# Recognition of a Bosea carrier domain-containing protein by a minibinder

The target was a carrier domain-containing protein from Bosea.

Target sequence: MKPEHDDKIGSGDLDPAGAELVSRLLEIIAAEGLVKPELLEPHATVDDIGFTIDDLTLIGNAIEREYDCDMMPDEAMQRCKTVRELVELMGRRIQRAASGEGR

Starting binder sequence: QNLLMSKILREYLKKLREESKKEELKEAKKRRKEIAEEIGKMFYEITKKRPATEEELKELQEKIREKYGPIIFFQFMFNKRLIERLVKRAQQ

Predicted complex (target, then binder):
């Protein structure tokens, strides 16, 4: 029996709104990170893609602006090793802001 | 305001998608890294002895906009954490 309380962004099954969010996040990451979108596979590592800490900060600021959310500190983004982890971090922050969860 | 900023960002993203069809993305990434280091040095120079005045900051920001264009200006000048990190690197 599988619990259904997993994060929508972090689970293997996304509803249509979650899938659209992930697609948009990947578009922004590719554009701001100056990489081809096809390099952004879930298992691809930040290191293999070549994102520096500065790239991640620029990407994070772009996401914050697009979704009017508080981004994680640079430290949290640096702990993300893969594109999946990065997108999941961003999705959690966006969902938190959209739901009106307290600080 | 936010509407103008969103329009500028959308135009920038459209241009970048066109460039993704070329091998120029690697060169653009290298150039942006060089610009970041130059900006860090510029901020370091006006802050190394004492905090810069508001006027000195405005003058530098205008120079950056003129030298690198509105997209670089928008990306960097509203990203305080990035500027602070770039200044620290220029100190080394």

All structures and effects described here were computed rather than measured, with each prediction judged at the binding interface.

## The central face: binder helices 2, 4 and 5

The first mutant combined Lys29Tyr in helix 2 with Arg85Ala in helix 5. It was predicted to bind far more weakly than the reference, meaning the best design so far, initially the starting binder. Lys29 had formed a salt bridge with target Asp55, and Arg85 had paired with target Asp54 and Asp74. Neither replacement carried a charge, and the mutant could not be placed reliably. Lost charge pairing was a likely cause, though each edit's share was unknown.

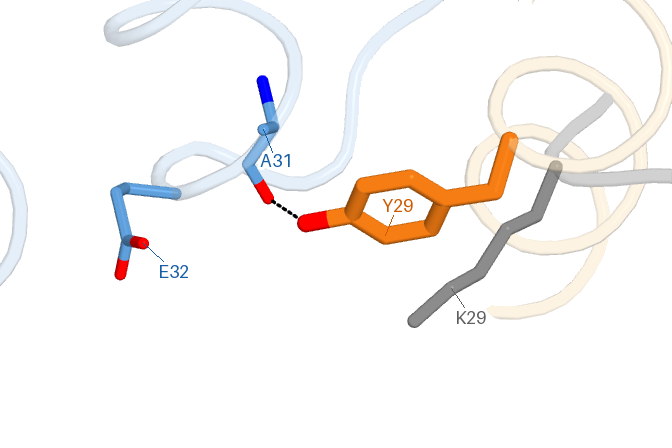
Lys29Tyr near target Ala31 and Glu32, with the old binder overlaid on the new pose, the old side chain gray, the new one orange and target residues blue. The close-ups each come from a single predicted structure, whose polar contacts are dashed; the description keeps to bonds found in a majority of the models.

Asn79Phe, in the loop between helices 4 and 5, gave a mutant expected to bind much more weakly. The small, polar asparagine had rested against target Asn61. With phenylalanine no dependable arrangement emerged, perhaps because a bulky nonpolar ring suited this polar spot poorly.

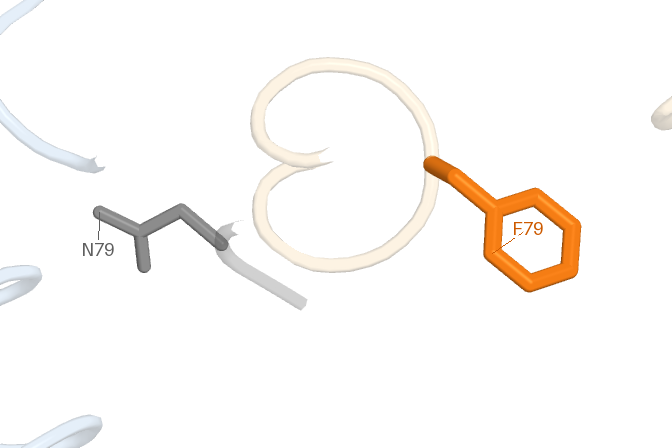
Asn79Phe, with the old binder overlaid on the new pose and no target residue near enough to draw.

With Phe78Thr in helix 4, the binder was predicted to bind far more tightly. Phenylalanine had only grazed target Asn61 and Arg65, whereas threonine hydrogen-bonded to Asn61. A small polar side chain apparently matched these neighbours better, even though binder Leu13 lost its contact with target Ala31. This mutant became the reference.

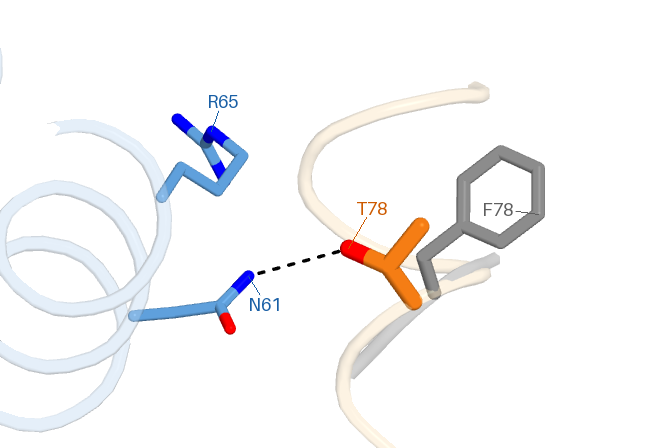
Phe78Thr beside target Asn61 and Arg65.

The helix 5 edit Arg81Val produced a mutant computed to bind far more weakly. Arginine had lain against target Asp74 and formed a salt bridge with it. Valine offered neither the reach nor the charge for that pairing, which may explain why the binder's position became uncertain.

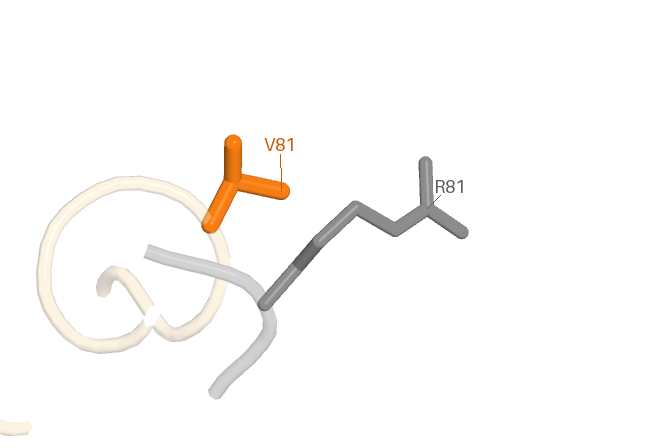
Arg81Val, with the old binder superposed on the new pose and no target residue within drawing range.

Arg32Leu in helix 2 came together with Leu86Glu in helix 5, and the mutant was predicted to bind much more weakly. Arg32 had engaged the target through a salt bridge to Asp55, a hydrogen bond to the Glu32 backbone, and packing against Leu34 and Leu58. Leu86 had merely brushed target Asp54. No trustworthy complex resulted. Leucine could not supply arginine's polar bonds, and glutamate may have repelled Asp54, so either edit could have contributed.

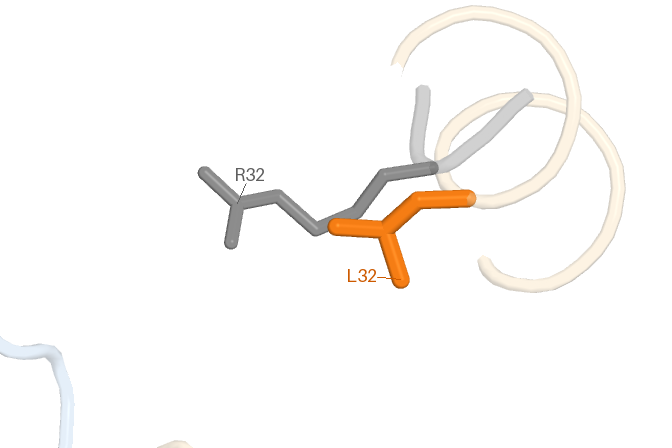
Arg32Leu, with the old binder laid over the new pose and no target residue close enough to show.

Carrying Arg85Trp alone, the binder was expected to bind far more weakly. In the reference, this helix 5 arginine touched target Ile53, hydrogen-bonded to Thr57 and bridged Asp54 and Asp74. Tryptophan left the binding mode unresolved. Bulk seemed no substitute for a flexible, positively charged group between the carboxylates, a reading also consistent with the earlier alanine mutant.

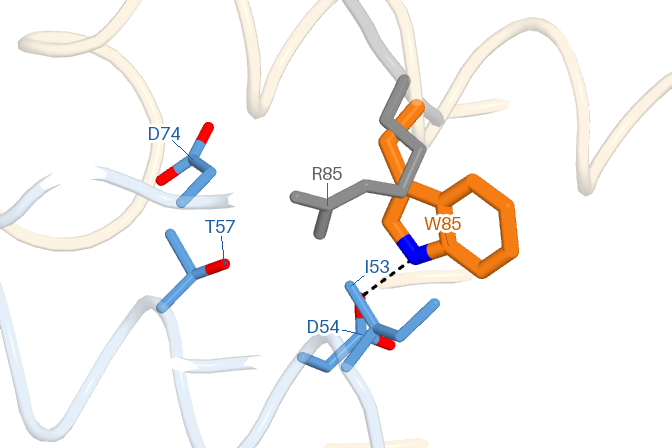
Arg85Trp with target Ile53, Asp54, Thr57 and Asp74.

The Lys29Asn mutant, altered in helix 2, was modelled as binding much more weakly. Lysine had stretched along target Leu34, hydrogen-bonded to the backbone of Gly33 and paired with Asp55. With the shorter, neutral asparagine there was no convincing placement, suggesting that polarity without length and charge was insufficient here.

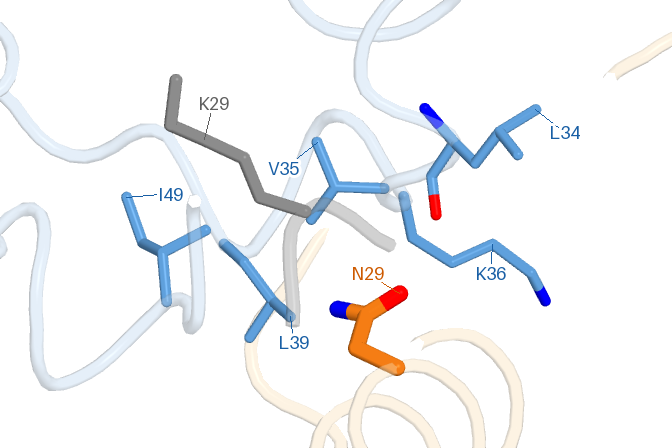
Lys29Asn, with the old binder overlaid on the new pose, near target Leu34, Val35, Lys36, Leu39 and Ile49.

With Arg32Pro in the same helix, the binder was predicted to bind far more weakly. The edit removed the side chain that had joined target Asp55, Leu34, Leu58 and the Glu32 backbone, and no reliable complex was obtained. Proline may also have distorted the helix, but the similar result for the mutant containing helix-friendly Leu32 was consistent with a need for arginine itself.

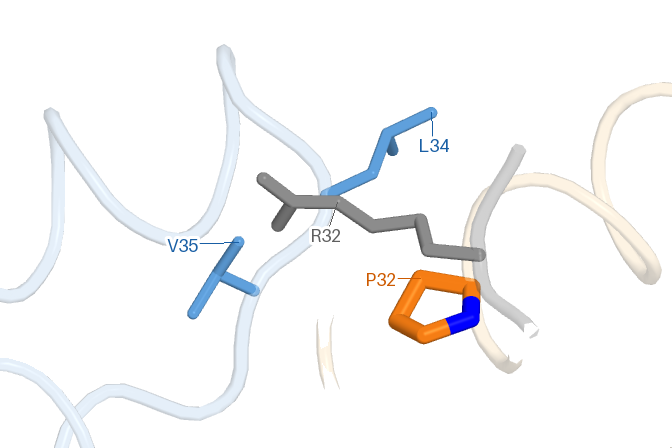
Arg32Pro, with the old binder superposed on the new pose, near target Leu34 and Val35.

## Around the target's Leu34–Lys36 loop and Asp54

Lys21Ser, in the loop after helix 1, and Lys22Glu, at the start of helix 2, gave a mutant predicted to bind more tightly. Neither lysine had held a lasting contact with the target. Glu22 now leaned against target Lys36, and Ser21 skimmed it. Less positive charge near that lysine plausibly helped, although no salt bridge to it appeared and the edits were not separated. Elsewhere, binder Arg10 paired with target Glu66 and binder Leu13 met target Ala31 and Glu32, while binder Arg81 lost its packing against target Asp74. Both edits joined Phe78Thr in the reference.

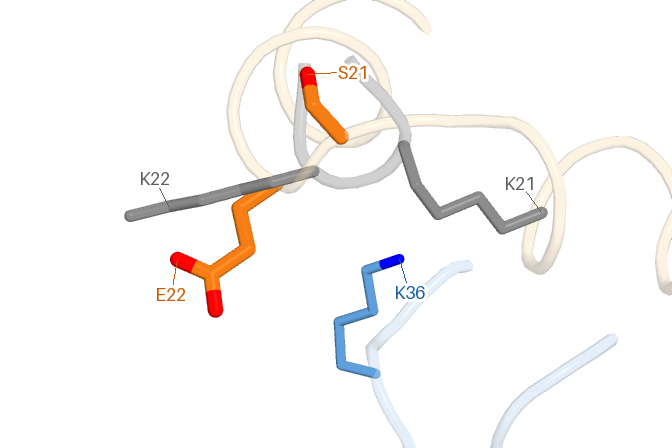
Lys21Ser and Lys22Glu beside target Lys36.

A mutant bearing Ala28Ser in helix 2 and Gln75Phe in helix 4 was computed to bind more weakly. Position 28 made only glancing contact with target Leu34 before and after. Phe75 preserved glutamine's contact with target Leu58 but could not keep its hydrogen bond to target Glu32. That loss was a possible cause, though Ala28Ser could not be excluded. Neighbouring contacts also shifted, with binder Phe74 leaving target Arg65.

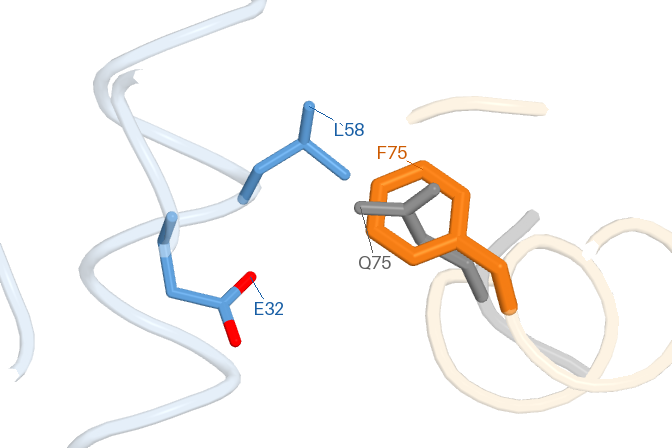
Gln75Phe with target Glu32 and Leu58.

Combining Leu25Ile in helix 2 with Arg89Asn in helix 5 yielded a mutant expected to bind far more weakly. Leu25 had covered target Leu34, Val35 and Lys36, whereas isoleucine, which branches closer to the backbone, reached only Leu34. Asn89 gave up arginine's salt bridge to target Asp54 and found no stable partner. Backbone hydrogen bonds from binder Arg17 and Ser20 to target Lys36 also disappeared, so both loop contact and charge pairing may have mattered.

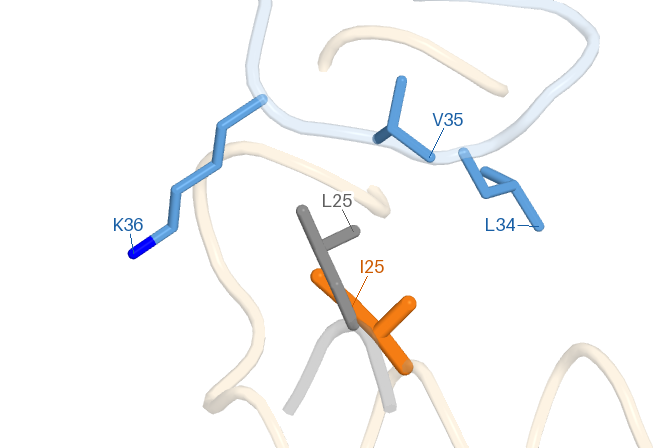
Leu25Ile against target Leu34, Val35 and Lys36.

When Leu25Ile was paired instead with Glu22Gln, also in helix 2, the mutant was predicted to bind about as tightly as the reference, which was retained. Gln22 stayed against target Lys36, and Ile25 touched target Leu34 and Lys36 while missing Val35. A negative charge at position 22 thus seemed dispensable. Isoleucine's acceptance here also pointed toward Arg89Asn as the costlier edit in the preceding mutant, without isolating it.

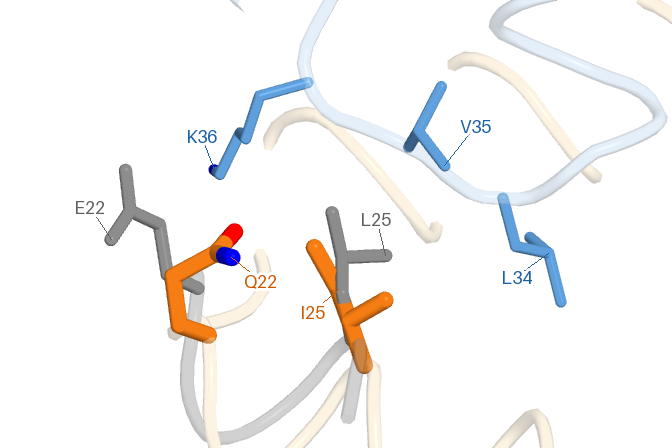
Leu25Ile and Glu22Gln with target Leu34, Val35 and Lys36.

With Leu16Phe in helix 1 and Arg89Lys in helix 5, the binder was modelled as binding much more weakly. The local contacts did not explain this: Phe16 met target Leu34 more fully than leucine had, and Lys89 kept the salt bridge to target Asp54. Farther away, binder Gln75 parted from target Leu58, and binder Asn79 lost a hydrogen bond to the target's Thr57 backbone. Keeping the charge and adding packing did not guarantee an equivalent design.

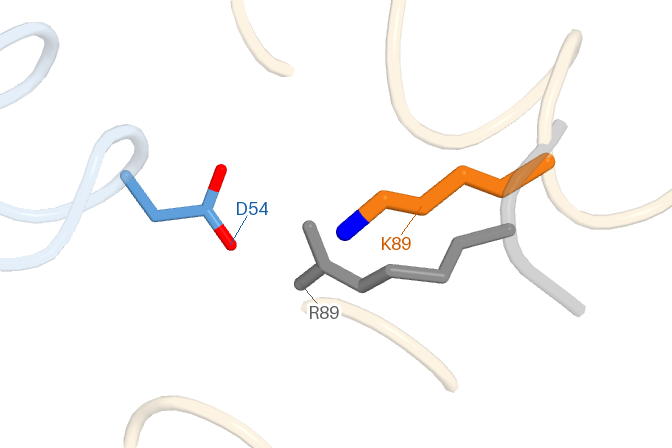
Arg89Lys beside target Asp54.

## Binder helix 1 and the helix 5 flank

The helix 1 edits Leu9Ile and Arg17Val gave a mutant predicted to bind more tightly. Leu9 had lightly touched target Glu32 and Arg65, while Ile9 made no persistent contact. Arg17 had lain across target Ala30, Val35 and Pro37; valine settled against Leu34 and Lys36 instead, keeping the backbone hydrogen bond to Lys36. Binder Glu18 added its own backbone bond to that lysine, and binder Thr78 hydrogen-bonded to target Arg65. A compact nonpolar residue may have seated the helix better against the target loop, but neither edit was tested alone. Both were carried into the reference.

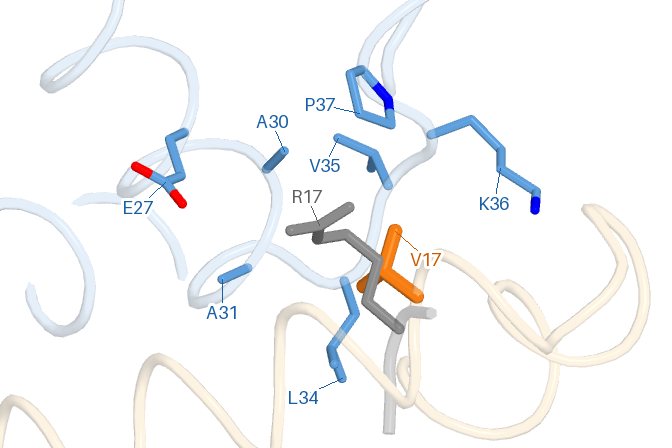
Arg17Val among target Glu27, Ala30, Ala31, Leu34, Val35, Lys36 and Pro37.

Leu3Lys, near the start of helix 1, left predicted binding essentially unchanged. Leucine had scarcely reached target Arg65 and Glu66, whereas lysine formed a salt bridge with target Asp68. An ion pair at the rim may have gained little over the same charges interacting with water. The edit was not kept.

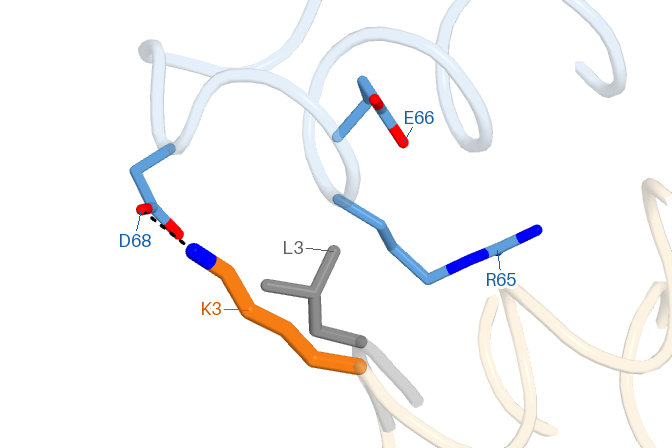
Leu3Lys with target Arg65, Glu66 and Asp68.

Leu13Arg in helix 1 and Arg81Thr in helix 5 produced a mutant expected to bind more weakly. Leu13 had contacted target Ala31 and Glu32, and arginine retained only Ala31. Arg81 had rested on target Thr57 and Met71 while pairing with Glu64 and Asp74; threonine only just reached Asp74. The missing salt bridges offered an explanation in line with Arg81Val, though the decline was smaller here and Leu13Arg may have influenced it.

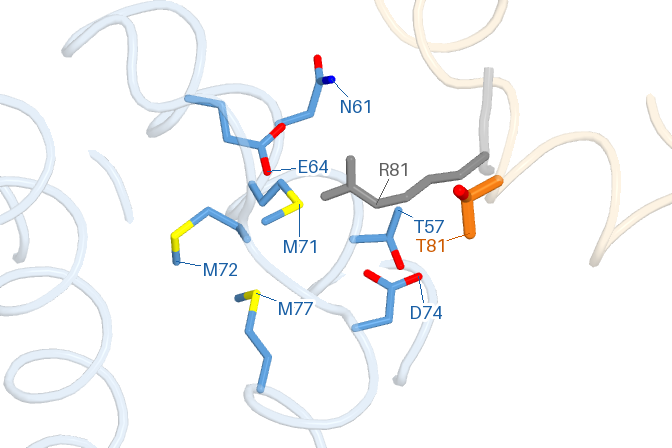
Arg81Thr with target Thr57, Asn61, Glu64, Met71, Met72, Asp74 and Met77.

## The interface as a whole

The best design carried Leu9Ile, Arg17Val, Lys21Ser, Lys22Glu and Phe78Thr, and was predicted to bind far more tightly than the starting binder.

Final binder sequence: QNLLMSKIIREYLKKLVEESSEEELKEAKKRRKEIAEEIGKMFYEITKKRPATEEELKELQEKIREKYGPIIFFQFMTNKRLIERLVKRAQQ

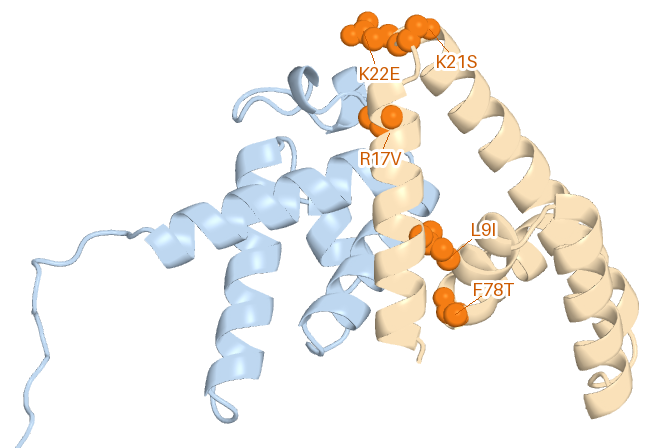
The final complex, with the target pale blue, the binder pale orange and side chains that differ from the start as orange spheres.

The predictions favored long, positively charged side chains facing the target's acidic surface of Asp54, Asp55, Glu64 and Asp74. Binder Lys29, Arg32, Arg81 and Arg85 carried this interface, combining polar bonds at their tips with packing against nonpolar target residues, and a single replacement at each sharply weakened predicted binding. Arginine also appeared preferable at binder position 89, although that evidence came only from paired edits.

Near target Glu32, Asn61 and Arg65, the models favored modestly sized polar residues able to hydrogen-bond: binder Gln75, Thr78 and Asn79. Along the target's Leu34–Lys36 loop, they favored aliphatic side chains at binder positions 17 and 25, backbone hydrogen bonds to Lys36, and neutral or acidic residues at positions 21 and 22, all inferred from combined edits. They argued against shortening or neutralizing the central basic residues, placing phenylalanine at positions 78 or 79, and relying on an extra salt bridge at the rim.